# Side-chain recognition between an antibody Fv and a carrier domain

The target is a carrier domain-containing protein from Actinomycetes.

Target sequence: MSELTDTTASPVPSVPQEPAKDLVVEYLLAKRPELGTIDPDYDLIDNRVLDSLGFVNFLYVLEEQTGREIALEEVSPEDFRTLRRIRARFFDGE

Starting Fv (heavy chain H: and light chain L:, each numbered sequentially): VH: QVQLQESGPGLVKPSQTLSLTCSFSGFLLWFDLAGIGWIRQPSGKGLEWLAYIMFLGLKQYNPSLKSRLTISKDTSKNQVSLKITSVTAADTAVYFCARAEDLYPDYWGQGTLVTVSS VL: DIQMTQSTSSLSASVGDRVTITCRASQRIDGRLAWYQQKPGKAVKLLIYYASNLQSGVPSRFSGSGSGTDYTLTISSLQQEDFATYFCQQFNQDGSTFGQGTKLEIK

Folding the sequences together gives this model.
Amino acid sequence: MSELTDTTASPVPSVPQEPAKDLVVEYLLAKRPELGTIDPDYDLIDNRVLDSLGFVNFLYVLEEQTGREIALEEVSPEDFRTLRRIRARFFDGE
Amino acid sequence: QVQLQESGPGLVKPSQTLSLTCSFSGFLLWFDLAGIGWIRQPSGKGLEWLAYIMFLGLKQYNPSLKSRLTISKDTSKNQVSLKITSVTAADTAVYFCARAEDLYPDYWGQGTLVTVSS
Amino acid sequence: DIQMTQSTSSLSASVGDRVTITCRASQRIDGRLAWYQQKPGKAVKLLIYYASNLQSGVPSRFSGSGSGTDYTLTISSLQQEDFATYFCQQFNQDGSTFGQGTKLEIK
Repeated sequence: MSELTDTTASPVPSVPQEPAKDLVVEYLLAKRPELGTIDPDYDLIDNRVLDSLGFVNFLYVLEEQTGREIALEEVSPEDFRTLRRIRARFFDGE
Repeated sequence: QVQLQESGPGLVKPSQTLSLTCSFSGFLLWFDLAGIGWIRQPSGKGLEWLAYIMFLGLKQYNPSLKSRLTISKDTSKNQVSLKITSVTAADTAVYFCARAEDLYPDYWGQGTLVTVSS
Repeated sequence: DIQMTQSTSSLSASVGDRVTITCRASQRIDGRLAWYQQKPGKAVKLLIYYASNLQSGVPSRFSGSGSGTDYTLTISSLQQEDFATYFCQQFNQDGSTFGQGTKLEIK
């Protein structure tokens, strides 16, 4: 879907498009609100943002956001190390 | 059936590096979202937690020993290794590996005795 | 570091007795405590996790309780196979420590 812009603007100004919700980022910031924002290359594993306690819940959030069921046999721990890796592996065009 | 087995050198000389291997079966770190911990017990004494490594690769070390410890995993072999550098007689103990989901071991190996002696 | 103290190093009891083993943390641990049974020649066995949850396969005569810094393991009616050494453990993201152990012996 093109990001419209509201190109189709008729003489009436288009309403600005609301930002897409990022359930993954919201989940991660709820766990670590002191981060404020998460750099795409921030190591989520070594900084304990993703750990054994919350990983299953994170998978549910990721599946909800992408609409895809994740098969553990097709992925590895490194796919989850950063937001950049997660987006490259699971998100369509980001 | 979950099983864990420790292997080690039996005898190590002071100042050398002690290397231990935990071979496990009945679960996989990644697919079972599991971790492996190392615990030791000197003769007639209590248990001392040493290190932990979980399925994502996060490592945790006993802070008082951290400078001497290295934990690593080889997922292709279902093995976790622990190295302890610069050993002394104080490192003589039975060494256990154990499966741990939430940092508390639920299945333990039988243990392997390591003696540090010249 | 959080120190775990089991003030009683050994306990004598008879089959059928109710036995209580105590464990005290040097600071609050919010129920992040486990209990283990150790017998010579056998693998260490998890009994209780998160202070009061009974591990699968452990007989219901074992129970755990406590909060804050004070925790107990109770065996409601001691059986022959329960003579062993019992350890408590606190666990958190920064490390884990064990109590010194309490040996339960036949009276």

All structures and effects on binding described here are computed predictions, not measurements.

## The heavy-chain loops and CDR-L3

The first trial pairs H:F55Y in CDR-H2 with L:D94E in CDR-L3. The starting Fv, the initial baseline, cannot be placed reliably on the target, so neither old residue has known partners. If you make these replacements, predicted binding goes down. The placement stays uncertain and offers no explanation.

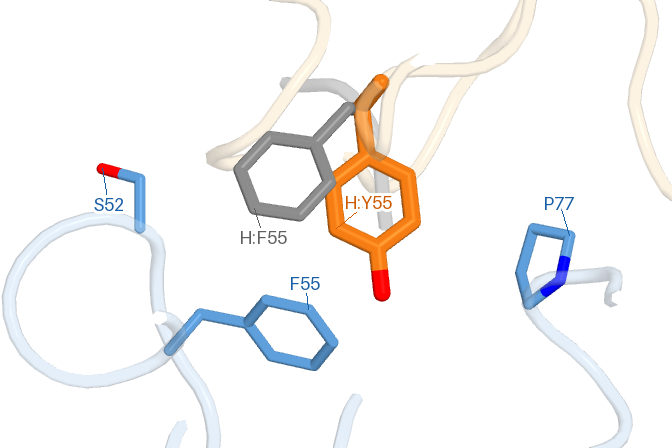
H:F55Y, with the old side chain in gray, the new one in orange, and target S52, F55 and P77 in blue. The close-ups each come from a single predicted structure, whose polar contacts are dashed; a bond that most other predictions lack is treated as absent in the text.

Trial 2 makes H:W30I in CDR-H1, where the tryptophan's contacts are likewise undefined. According to the structural model, the replacement decreases binding. Isoleucine offers less surface, but there is no dependable pose to show whether that is the cause.

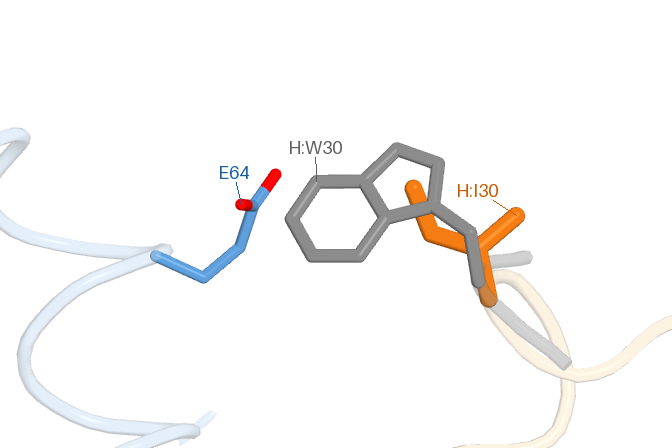
H:W30I and target E64, with the old binder laid onto the new pose.

Trial 3 shrinks the neighboring aromatic residue, also without assigned partners, through H:F31V. Owing to this replacement, the predicted complex strengthens greatly, and the variant becomes the baseline. The Fv now takes a defined position, with H:V31 against target E73. Phenylalanine may have been too bulky to let the loop settle.

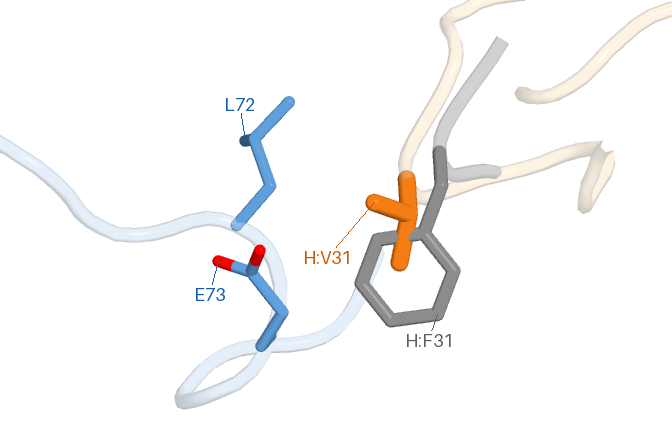
H:F31V beside target L72 and E73.

Trial 4 combines H:L58I in CDR-H2 with H:D102E in CDR-H3. The leucine rests on target I45, and the aspartate on target L53. I'd call the pair a predicted winner, and both replacements enter the baseline. H:I58 keeps target I45 and adds R48 and D51, while H:E102 only grazes target S52, L53 and G54. The branching of isoleucine may fit this target loop better, although neither replacement is tested alone.

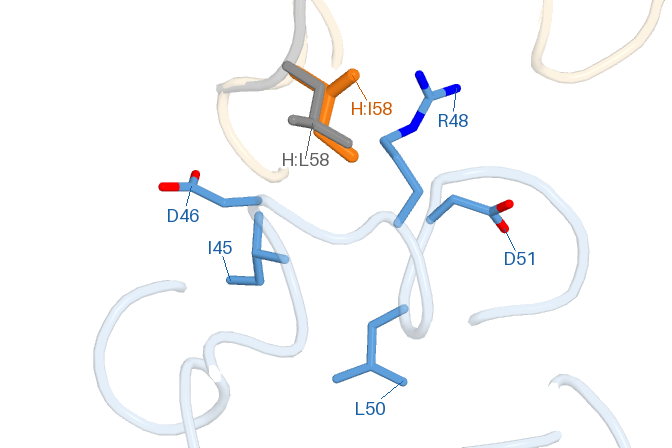
H:L58I among target I45, R48 and D51.

## CDR-H1 and CDR-H3

Trial 5 makes H:W30D. In the baseline, the tryptophan lies against target F55, L72, V75, S76, P77 and F80, and hydrogen-bonds to the backbone of target L72 and V75. If you put aspartate here, expected binding falls sharply. H:D30 holds no lasting contact, and the Fv sits differently. A small, charged side chain probably cannot stand in for a broad ring on this mostly nonpolar patch.

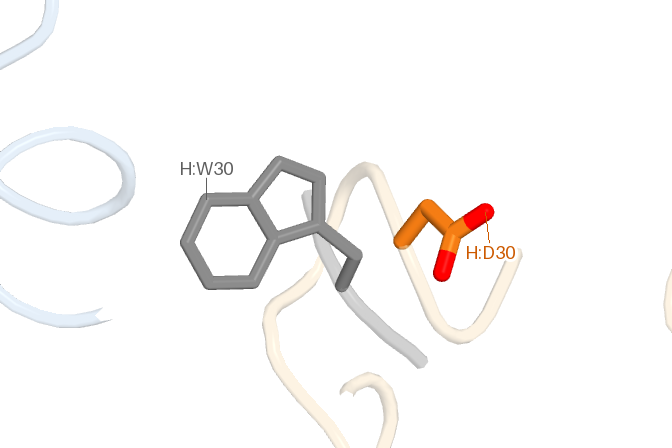
H:W30D, with the old binder superimposed on the new pose.

Trial 6 makes H:E102Y, where glutamate brushes target S52, L53 and G54. According to the model, binding decreases greatly. Tyrosine still skims target S52 and L53. Its rigid ring may be awkward at this edge, but the small change in contacts does not account for so large a loss.

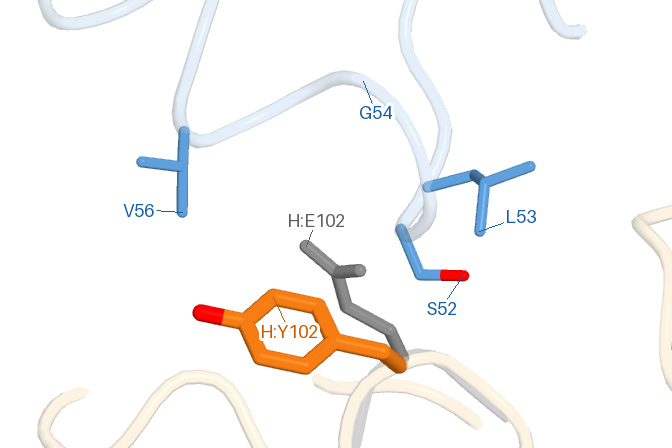
H:E102Y near target S52, L53, G54 and V56.

## CDR-L3 and the target loop around D51

Trial 7 joins L:F91M with L:Q93M. The phenylalanine lightly touches target L53; the glutamine has a backbone hydrogen bond with target R48 and leans on target D51 and L53. Owing to the two replacements, the modelled complex weakens. L:M91 has no stable partner, while L:M93 keeps the hydrogen bond and target L53 but loses D51. Either loss could be responsible.

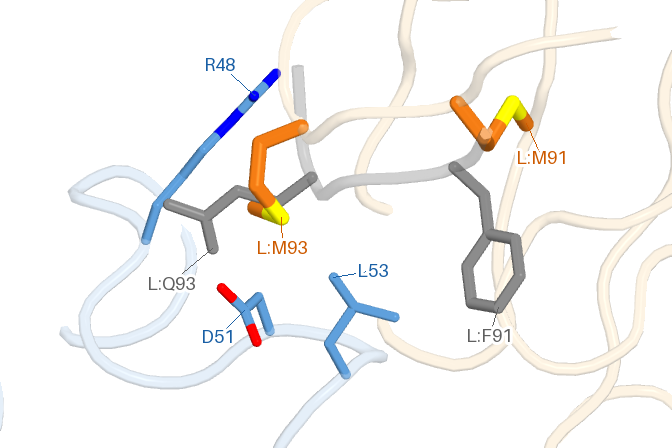
L:F91M and L:Q93M with target R48, D51 and L53.

Trial 8 changes that glutamine alone, with the same contacts at stake, through L:Q93Y. I'd call it a loser for predicted binding, by a wide margin. Tyrosine meets target D51 and hydrogen-bonds to it, but gives up target R48 and L53. The new bond apparently does not repay the contacts it displaces.

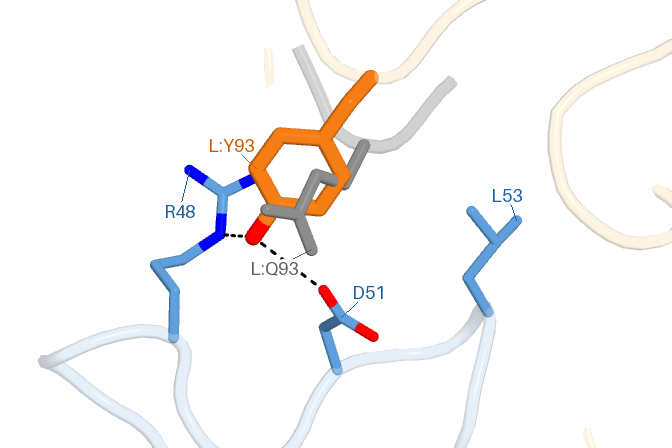
L:Q93Y with target R48, D51 and L53.

## CDR-H2 and its neighbors around target S52

Trial 9 makes H:M54E, at a methionine that rests on target S52. If you make this replacement, predicted binding stays about where it was, and the baseline keeps methionine. Glutamate also lies against target S52, while L:Q93 loses its packing against target D51. Similar length and flexibility may let the two side chains serve equally.

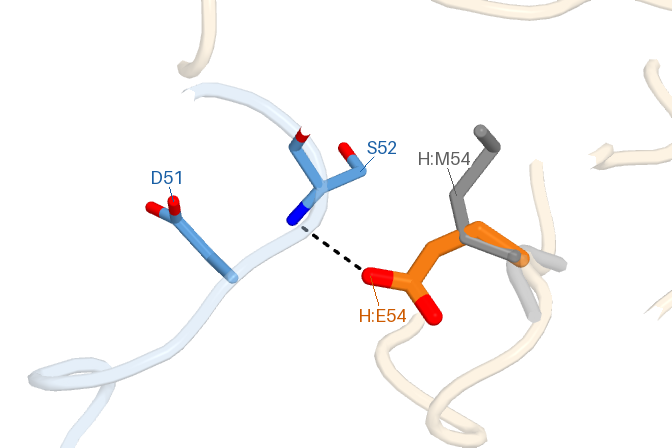
H:M54E beside target D51 and S52.

Trial 10 combines H:V31L and H:F55Y. The valine touches target E73, and the phenylalanine touches target S52 and F55. According to the structural model, the pair decreases binding. Leucine adds target L72 and tyrosine keeps the ring's partners, but H:I58 parts from target R48. The extra bulk may shift the Fv. H:F55Y has now appeared in two unfavorable pairs, though never alone.

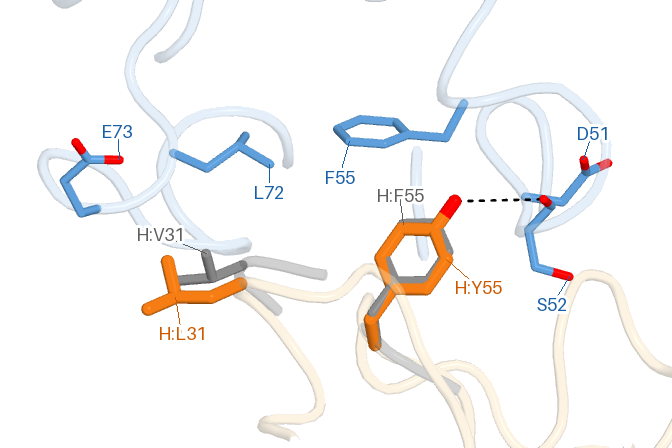
H:V31L and H:F55Y with target S52, F55, L72 and E73.

Trial 11 pairs H:M54S with L:Q93W, replacing the methionine on target S52 and the glutamine on target R48, D51 and L53. Owing to these replacements, the computed complex weakens. Serine hydrogen-bonds to target S52, but tryptophan only grazes target R48 and S52, and H:L56 loses target L50. A poor fit for large rings at L:93 would agree with the tyrosine result, but serine's share is unknown.

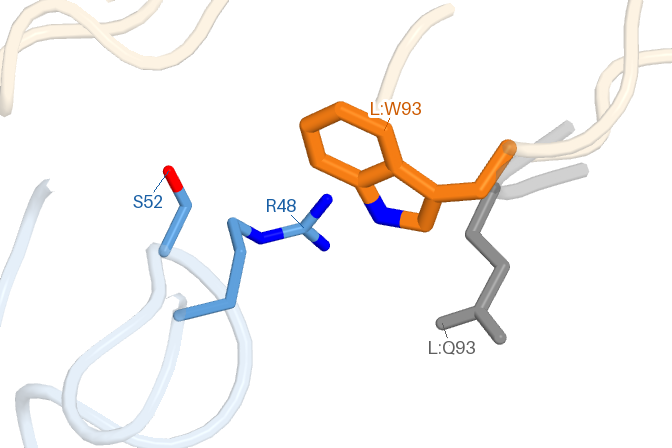
L:Q93W with target R48 and S52, the old binder laid onto the new pose.

Trial 12 makes H:M54D, again opposite target S52. I'd call this a winner for predicted binding, and it joins the baseline. Aspartate stays against target S52, while packing is lost between H:L56 and target L50 and between L:Q93 and target D51. These contacts do not explain the gain. Since glutamate is about even with methionine, charge alone seems insufficient; the shorter side chain may position its carboxylate better.

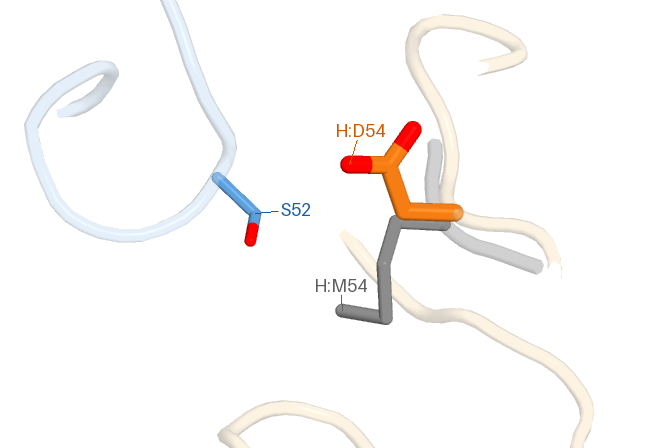
H:M54D beside target S52.

Trial 13 combines H:L56I and L:Q93L. The leucine sits against target I45, D51 and F55, while the glutamine now only brushes target R48 and L53. If you make both replacements, predicted binding drops steeply. L:L93 settles on target L53, but H:I56 loses target D51, H:L33 loses target F55, and H:I58 loses target I45. Branching nearer the backbone at H:56 may disturb neighboring packing, though the light-chain replacement could also contribute.

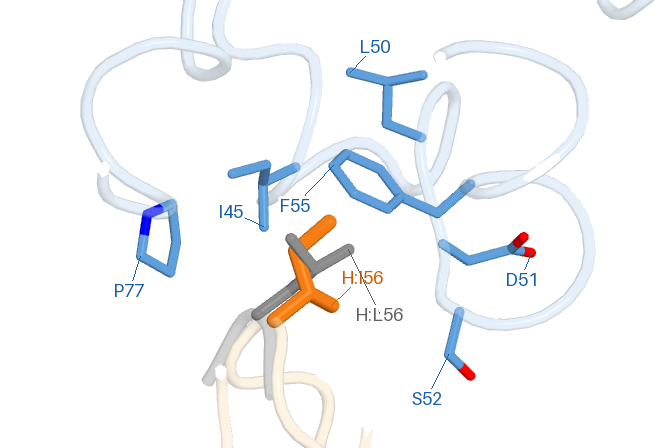
H:L56I among target I45, L50, D51 and F55.

## Returning to CDR-H3 and CDR-H1

Trial 14 makes H:E101I, at a CDR-H3 glutamate with no persistent target contact. According to the model, binding is essentially unaffected, and the baseline stands. Isoleucine finds no partner either, which probably explains why such different chemistry is tolerated.

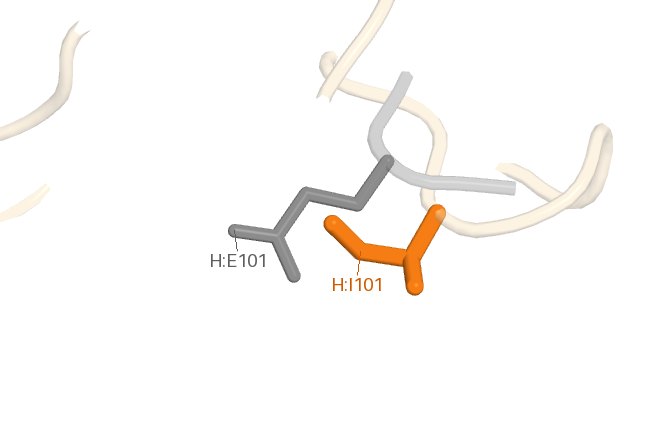
H:E101I, with no target residue near enough to be drawn.

Trial 15 makes H:W30A, removing the ring that spans target F55 and the stretch from L72 to F80. Owing to this replacement, the predicted complex weakens severely. The Fv can no longer be placed with confidence. Alanine adds no charge, so loss of the indole is the likeliest common cause of the isoleucine, aspartate and alanine results.

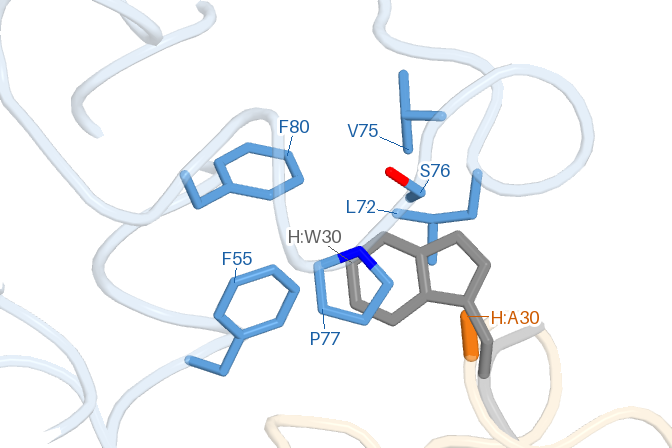
H:W30A with target F55, L72, V75, S76, P77 and F80.

## The whole interface

The best variant is that of trial 12, carrying H:F31V, H:M54D, H:L58I and H:D102E. Its predicted binding is far better than the starting Fv's, and its interface is modelled with confidence.

Final sequence: VH: QVQLQESGPGLVKPSQTLSLTCSFSGFLLWVDLAGIGWIRQPSGKGLEWLAYIDFLGIKQYNPSLKSRLTISKDTSKNQVSLKITSVTAADTAVYFCARAEELYPDYWGQGTLVTVSS VL: DIQMTQSTSSLSASVGDRVTITCRASQRIDGRLAWYQQKPGKAVKLLIYYASNLQSGVPSRFSGSGSGTDYTLTISSLQQEDFATYFCQQFNQDGSTFGQGTKLEIK

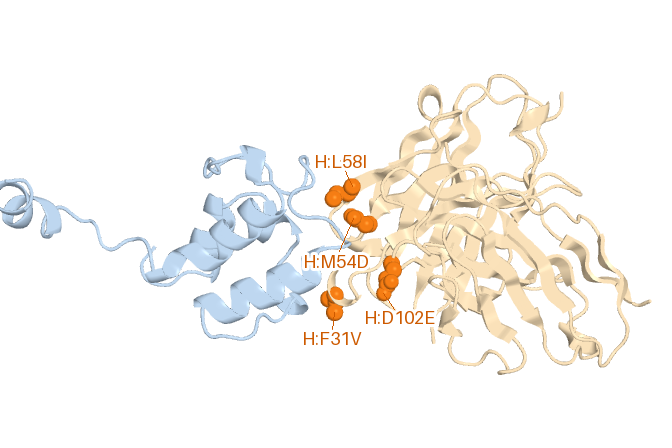
The final complex, with the target in pale blue, the binder in pale orange, and side chains that differ from the start as orange spheres.

The predictions favor a largely nonpolar interface carried by CDR-H1 and CDR-H2. In CDR-H1, they favor tryptophan at H:30, which both covers the patch around target F55, L72 and F80 and hydrogen-bonds to the target backbone. A compact valine suits H:31, and H:L33 adds packing against target F55 and L72.

In CDR-H2, they favor a short acidic residue at H:54, opposite target S52. Beside it, the best variant has an aromatic H:F55 on target S52 and F55, aliphatic H:L56 and H:I58 on target I45 and D51, and a backbone hydrogen bond between H:K59 and target R48. The preferences at H:55, H:56 and H:58 rest on paired replacements only.

The predictions argue against removing the H:30 indole, and against bulky aromatic rings at H:31, H:102 or L:93. An added contact or hydrogen bond is no assurance of better predicted binding when existing contacts are lost with it.